# A nanobody against an HTH HARE-type domain protein

The target was an HTH HARE-type domain-containing protein from Nocardioides.

Target sequence: MPMPPPNPTTDGRSDPQTRHEVQQVVRALREEGPAPVTRLEEVLGARFWDDGRFEHAVAVALTEGLVRRGTDGALASS

Starting nanobody, numbered sequentially along the chain: QVQLVESGGGLVQPGGSLRLSCAASGFVFSNVGMSWVRQAPGEGFEWVSSIDEGGETSDGDSAKGRFTTSRDDAKNTLYLQMSNLQPEDTGVYYCATSIEIKSTLYFFSWGQGTQVTVSS

This is the structural model for those sequences.
Amino acid sequence: MPMPPPNPTTDGRSDPQTRHEVQQVVRALREEGPAPVTRLEEVLGARFWDDGRFEHAVAVALTEGLVRRGTDGALASS
Amino acid sequence: QVQLVESGGGLVQPGGSLRLSCAASGFVFSNVGMSWVRQAPGEGFEWVSSIDEGGETSDGDSAKGRFTTSRDDAKNTLYLQMSNLQPEDTGVYYCATSIEIKSTLYFFSWGQGTQVTVSS
Repeated sequence: MPMPPPNPTTDGRSDPQTRHEVQQVVRALREEGPAPVTRLEEVLGARFWDDGRFEHAVAVALTEGLVRRGTDGALASS
Repeated sequence: QVQLVESGGGLVQPGGSLRLSCAASGFVFSNVGMSWVRQAPGEGFEWVSSIDEGGETSDGDSAKGRFTTSRDDAKNTLYLQMSNLQPEDTGVYYCATSIEIKSTLYFFSWGQGTQVTVSS
């Protein structure tokens, strides 16, 4: 189910929590090498993050080009 | 700064066709999936269709058999070809960056939308 459009002037990408979470995602992939999302969730303990935080961090990492997704769906650090 | 700019909307008669475009900039376009989402006046958002990083499409119920979604990574542009439009297709059409995680689609950057009006 789609979410409402985000407010373009109050993007949460630059807040310290988001930056820290993005860094965790990137660092985990650098250490693991290419990995499926489920493996990344395990490594980072994503089930303990507030709802949506992990997915948002992955989305920001992809958007900023820090992470890429291969044709098999695996994530990798760029 | 991510920018998504939709265009191609307008007024069409029932049965007509429109081609929507979404020009993207400020991010690695080929690295993310893209989606079309619409909102009729006074209603919530409805997912229309998606296309992933590899070019595979998924259609919502409203799009099946009538709309075709494509992307051109060299031009950083997402397209929606709509045919056989009906009054219930009236609404604002947004493009969004999206990812699929565990069969759930997440939307995270949005355009301002383009109006499509289907009326006699």

All structures and binding effects described here were computed, not measured.

## 1. I99K

Ile99, in the nanobody's CDR3, rested against Leu62 on a target helix. Swapping it for lysine was predicted to diminish binding, and the starting design remained the parent sequence. The variant could not be placed confidently on the target, probably because a charged amine is costly to bury against a leucine.

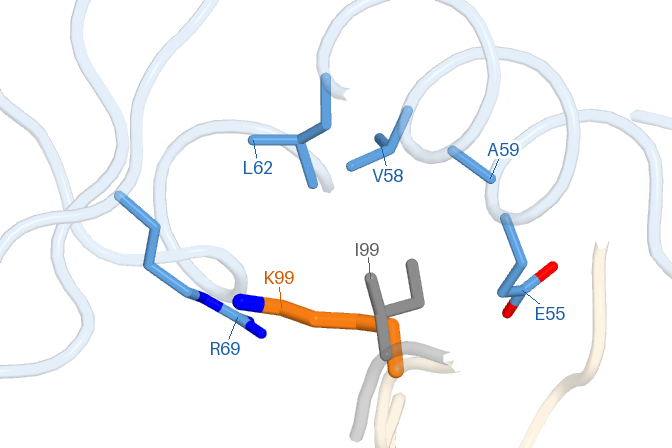
I99K laid onto the earlier pose near target Val58, Ala59 and Leu62, with the old side chain gray, the new one orange and target residues blue. These views use one predicted model apiece and draw its polar contacts as dashes; the text counts only contacts that most of the models share.

## 2. F27L

Phe27 in CDR1 lay against the target's Thr63. The leucine design ranked better and became the parent sequence. Leu27 only grazed Thr63, so the contacts offered no clear explanation for the gain.

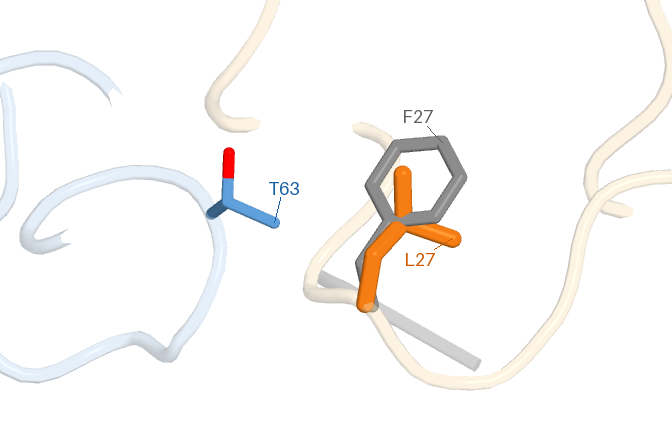
F27L beside target Thr63.

## 3. F108N

In CDR3, Phe108 leaned on the target's Ala59 and formed a backbone hydrogen bond to Thr10. Asparagine left predicted binding about the same and was not adopted. It kept the Ala59 contact and hydrogen-bonded to target His56. Elsewhere, Leu27 settled onto target Thr63, while Asn31 and Phe45 lost their packing against target Leu62 and Met3, respectively. Gains and losses may have cancelled.

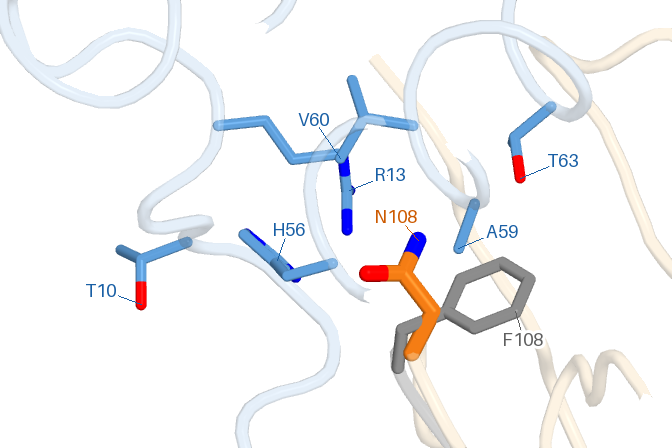
F108N with target Thr10, His56 and Ala59.

## 4. G26S/E100T

Gly26 in CDR1 brushed the target's Arg13, and Glu100 in CDR3 made a backbone hydrogen bond to its Arg69. The double swap ranked level with the parent sequence, which was retained. Ser26 gained a backbone hydrogen bond to Arg13, but Thr100 hardly reached Arg69, and the framework's Phe45 and Trp110 left target Met3. The effects of the two swaps could not be separated.

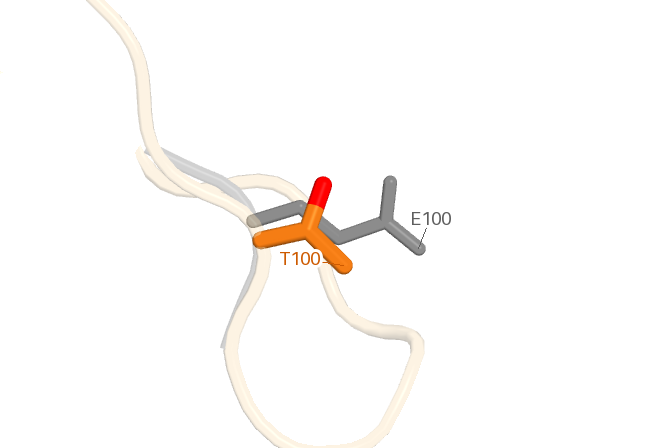
E100T, with no target residue close enough to be drawn.

## 5. N31P

Asn31 in CDR1 hydrogen-bonded to the target backbone at Leu62 and Val67 and also packed against Leu62. With proline here, the design was predicted to bind far worse and was discarded. No reliable pose emerged. Proline has no hydrogen-bond donor and restricts the backbone, so it probably removed a polar anchor and may also have distorted the loop.

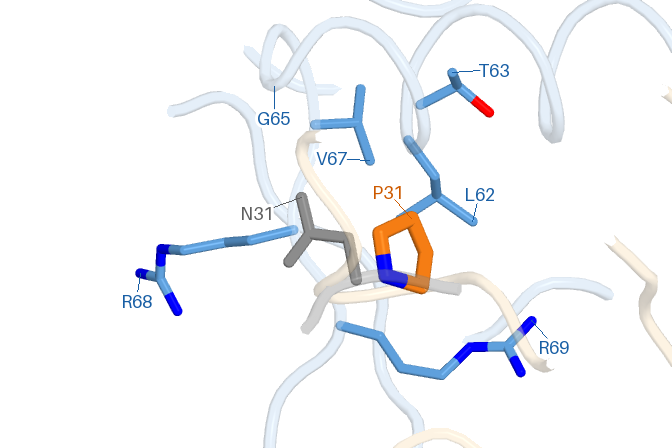
N31P laid onto the earlier pose near target Leu62 and Val67.

## 6. F108E

Phe108, with its contact to target Ala59 and backbone hydrogen bond to Thr10, was next replaced by glutamate. The ranking hardly moved, and the parent sequence stood. Glu108 formed a salt bridge with target Arg13, hydrogen-bonded to Thr63 and lay against Ala59 and Val60. The nanobody's Leu27 gained packing on Thr63, but its Phe45 and Trp110 lost target Met3. Those losses, and the cost of stripping water from a carboxylate, may have offset the new bonds.

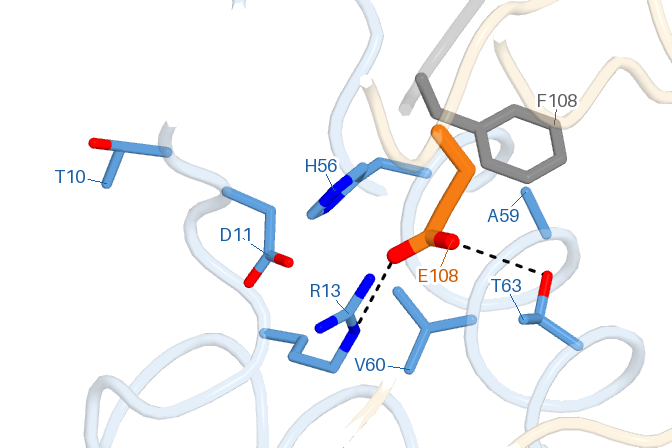
F108E with target Arg13, Ala59, Val60 and Thr63.

## 7. E53Q

Glu53 in CDR2 formed a salt bridge with Arg69 on a target strand. Glutamine, similar in shape but uncharged, made little difference to predicted binding and was not kept. Gln53 only skimmed Arg69, and the nanobody's Trp110 lost contact with target Met3. The glutamate's salt bridge had apparently contributed little.

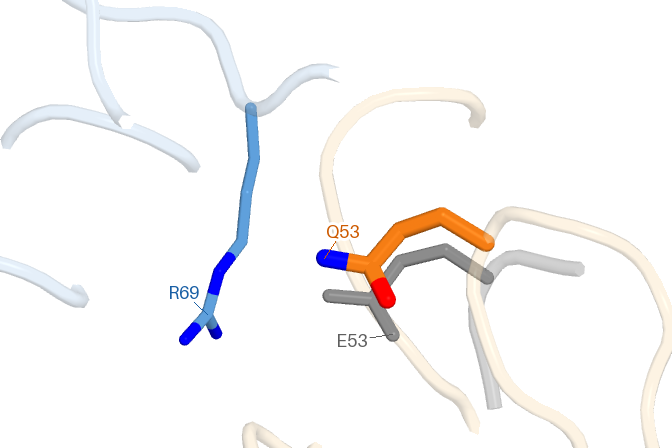
E53Q beside target Arg69.

## 8. S109G

Ser109 in CDR3 made only glancing contact with the target's Thr10. The glycine design was comparable by the score, so the parent sequence was unchanged. Gly109 made an equally faint contact with target Thr9, suggesting that the serine side chain had done little at the interface.

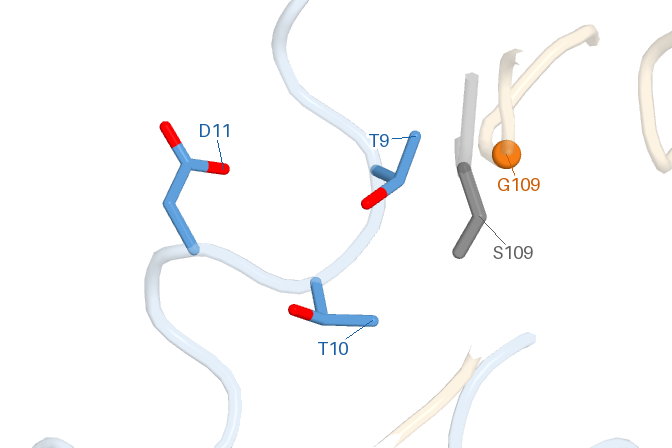
S109G near target Thr9, Thr10 and Asp11.

## 9. I101R

Ile101 in CDR3 packed against Glu55 on a target helix. Arginine was predicted to weaken binding greatly and was rejected. Although arginine can pair with glutamate, the model found no convincing pose. The isoleucine may have been using the nonpolar stem of Glu55 as a packing surface, a role poorly suited to a long, charged replacement.

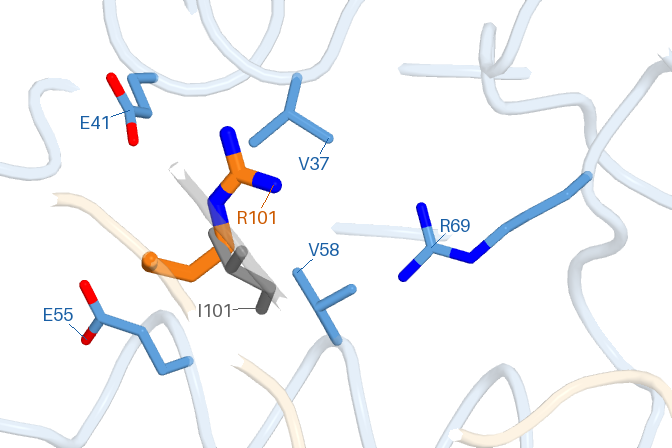
I101R with target Glu41, Glu55, Val58 and Arg69.

## 10. I99L

In the parent sequence, Ile99 touched the target's Ala59 and Leu62. Its isomer leucine was predicted to boost binding, and the swap was carried forward. Leu99 kept both contacts and also reached target Val58. Moving the branch one carbon farther from the backbone probably fitted this nonpolar helix face more closely, while preserving the hydrophobic character that lysine had disrupted.

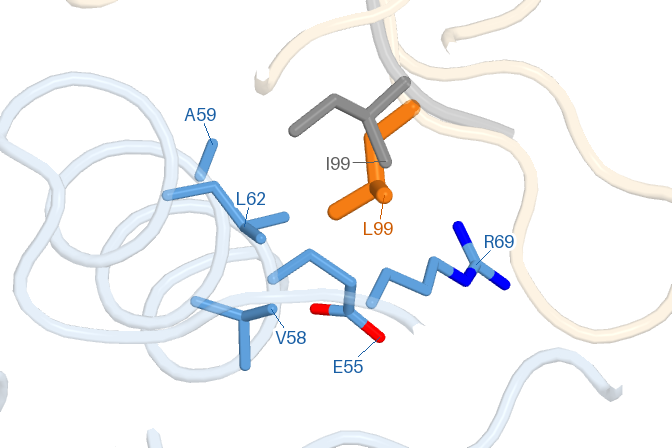
I99L with target Val58, Ala59 and Leu62.

## 11. F108L

Phe108 now lay across the target's Glu55, His56 and Ala59. Leucine in its place ranked far worse, and phenylalanine stayed. Leu108 held His56 and Ala59 but not Glu55. At target Arg69, the nanobody's Glu53 gained a salt bridge while Glu100 lost its backbone hydrogen bond.

Reduced coverage of the helix may have mattered, but the contacts did not fully explain so large a drop. Asparagine and glutamate had been tolerated in the earlier parent sequence, perhaps because they supplied polar bonds that leucine could not.

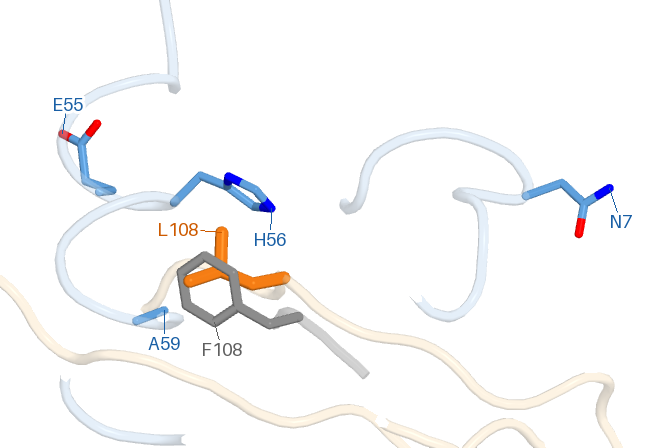
F108L with target Glu55, His56 and Ala59.

## 12. V32M/F108H

Val32 in CDR1 sat against the target's Leu62 and Thr63, and Phe108 against its Glu55, His56 and Ala59. Exchanging them for methionine and histidine gave a design far inferior by the score, which was dropped. Its pose was too uncertain to interpret. The longer methionine may have crowded the helix, or histidine may have replaced the phenyl ring poorly, but neither swap was tested alone.

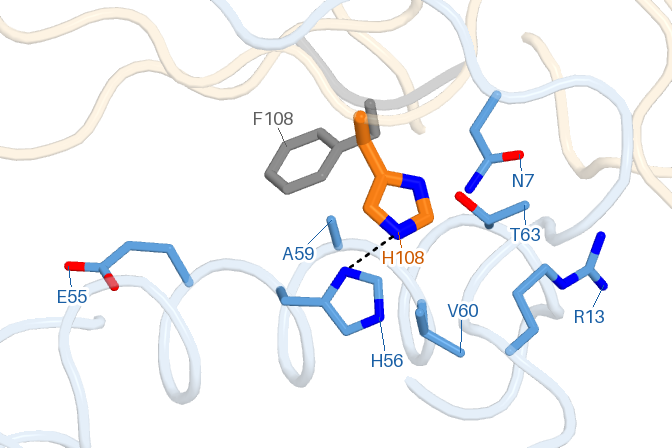
F108H with target Glu55, His56 and Ala59.

## 13. V32I/E53D

Val32 contacted the target's Leu62 and Thr63, while Glu53 at this stage barely reached its Arg69. Together, isoleucine and aspartate were predicted to strengthen binding greatly, and both entered the parent sequence.

Ile32 packed against Ala59 and Thr63, and Asp53 formed a salt bridge with Arg69. The nanobody's Leu27 also gained packing on Thr63, although Val28 left target Gly65 and Glu100 lost its backbone bond to Arg69. Isoleucine keeps valine's beta branch and adds a carbon, which may have improved the fit, while the shorter acid may have held its charge in a better position. The gain could be credited only to the pair.

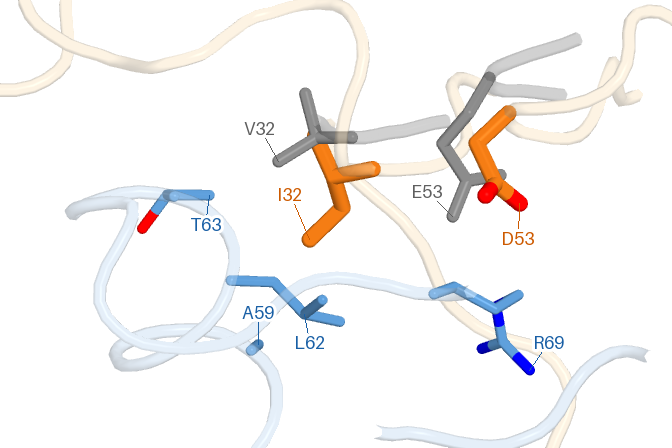
V32I/E53D with target Ala59, Leu62, Thr63 and Arg69.

## 14. L27F

Leu27, now resting on the target's Thr63, was returned to the original phenylalanine. Predicted binding was essentially unchanged, and leucine was retained. Phe27 also packed against Thr63, while the framework's Phe45 lost target Met3. Leucine's earlier advantage therefore seemed to depend on the surrounding sequence.

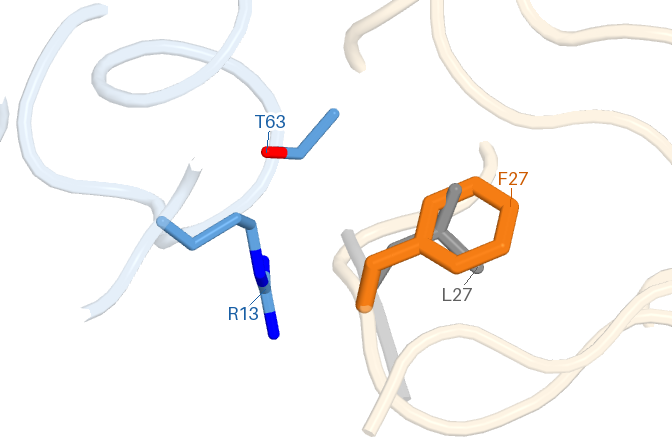
L27F with target Arg13 and Thr63.

## 15. S109D

Ser109 lay just within reach of the target's Asp11. The aspartate design was superior by the score and became the parent sequence. Asp109 formed a salt bridge with Arg13 in a target loop, and the nanobody's pose shifted. A position that had tolerated glycine now supplied a complementary charge. This probably helped, although the shift may also have contributed, and a bridge to Arg13 from position 108 had brought no net gain.

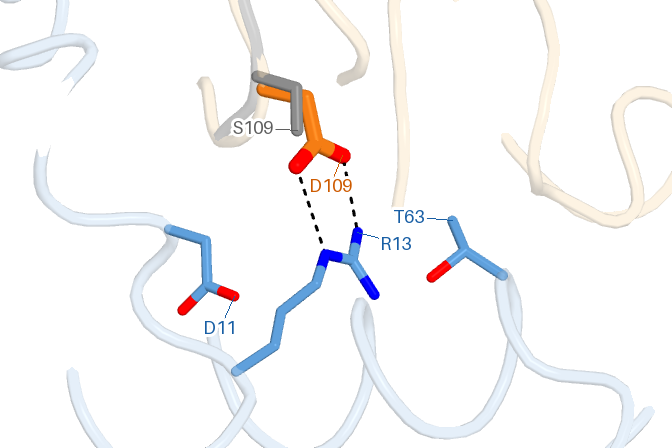
S109D with target Asp11, Arg13 and Thr63.

## 16. I32L/L99V

Ile32 touched the target's Ala59 and Thr63, and Leu99 its Ala59 and Leu62. With leucine at 32 and valine at 99, the design was predicted to bind far worse, so neither swap was kept.

Leu32 lay against Leu62 and Thr63 but no longer Ala59, while Val99 kept the same partners as Leu99. The nanobody's Ile101 gained target Val58, but Val2 lost target Arg13, and Leu27 and Val28 both lost their packing on Thr63. Altered branching at 32, reduced bulk at 99, or both may have unsettled CDR1, even though the swaps were chemically conservative.

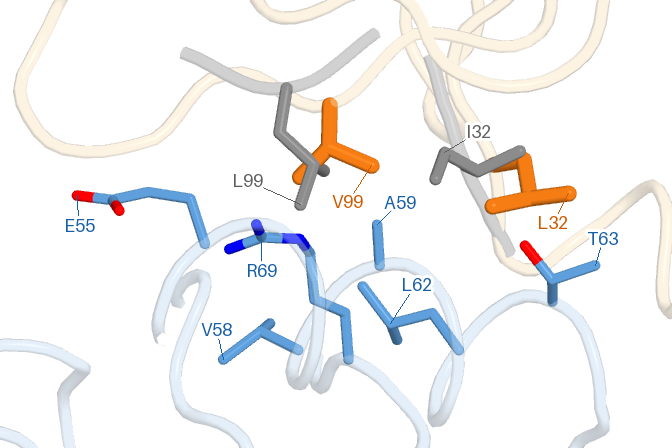
I32L/L99V with target Val58, Ala59, Leu62 and Thr63.

## 17. I32Y

Ile32, seated against the target's Ala59 and Thr63, was swapped for tyrosine. This design ranked far worse and was set aside. No dependable pose was obtained. The large, rigid phenol ring probably could not fit a space that had accommodated valine and isoleucine.

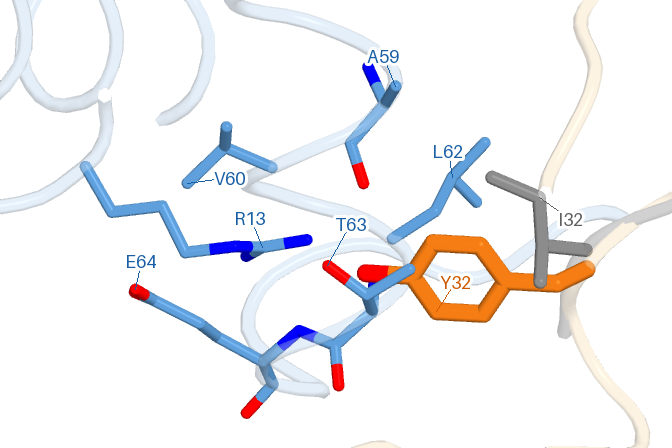
I32Y laid onto the earlier pose near target Ala59, Leu62 and Thr63.

## 18. N31P/D53T

Asn31 packed against target Leu62 and hydrogen-bonded to the backbone of Leu62 and Val67, while Asp53 paired with target Arg69. Introducing proline and threonine was predicted to diminish binding sharply, and the parent sequence was kept. The complex could not be modelled with confidence. N31P alone had already caused a similar drop, so the result revealed little about removing the charge at 53.

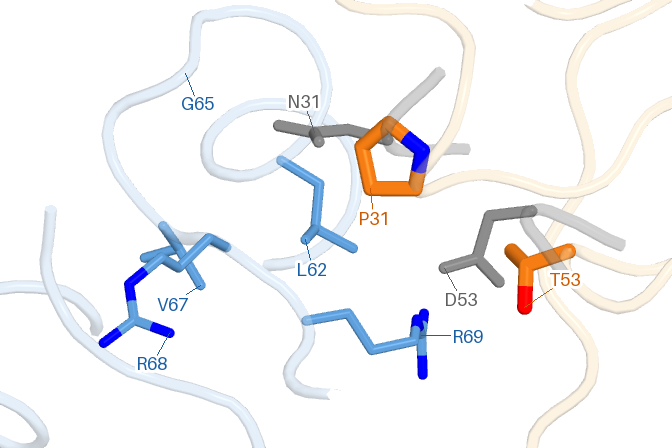
N31P/D53T with target Leu62, Val67 and Arg69.

## The resulting nanobody

The best design was design 15, which carried F27L/V32I/E53D/I99L/S109D. It ranked far better than the starting nanobody, and its interface was predicted with confidence.

Final sequence: QVQLVESGGGLVQPGGSLRLSCAASGLVFSNIGMSWVRQAPGEGFEWVSSIDDGGETSDGDSAKGRFTTSRDDAKNTLYLQMSNLQPEDTGVYYCATSLEIKSTLYFFDWGQGTQVTVSS

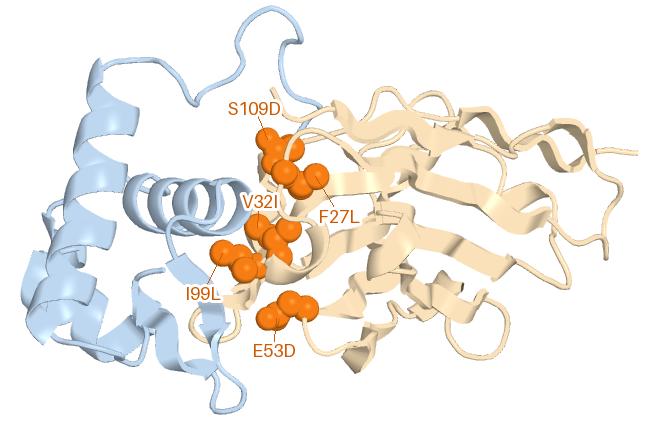
The whole final complex, with the target pale blue, the nanobody pale orange and the side chains that differ from the start shown as orange spheres.

## What this target wants from a binder

The predictions favored closely fitted aliphatic side chains against the target helix bearing Ala59, Leu62 and Thr63. On the nanobody, this meant leucine at 99 and a compact, beta-branched residue at 32, where isoleucine did best in combination with Asp53. Either leucine or phenylalanine could ultimately serve at 27. Along the same helix, Ile101 and Tyr106 met target Glu55, and Phe108 spanned Glu55, His56 and Ala59. Asparagine and glutamate at 108 had been tolerated earlier without improving the ranking.

Around this core, the favored design kept Asn31 bonded to the target backbone at Leu62 and Val67, and placed Asp53 opposite target Arg69 and Asp109 opposite target Arg13. The nanobody's Lys102 paired with target Glu41, and its Phe45, Phe107 and Trp110 covered the target's proline-rich N-terminus, although these positions were never varied.

The predictions argued against lysine at 99, arginine at 101, proline at 31, tyrosine at 32 and leucine at 108, as well as the pairs V32M/F108H and I32L/L99V. Overall, they favored preserving the shape of the packed core and the Asn31 anchor, with added negative charge at the edge facing the target's Arg13.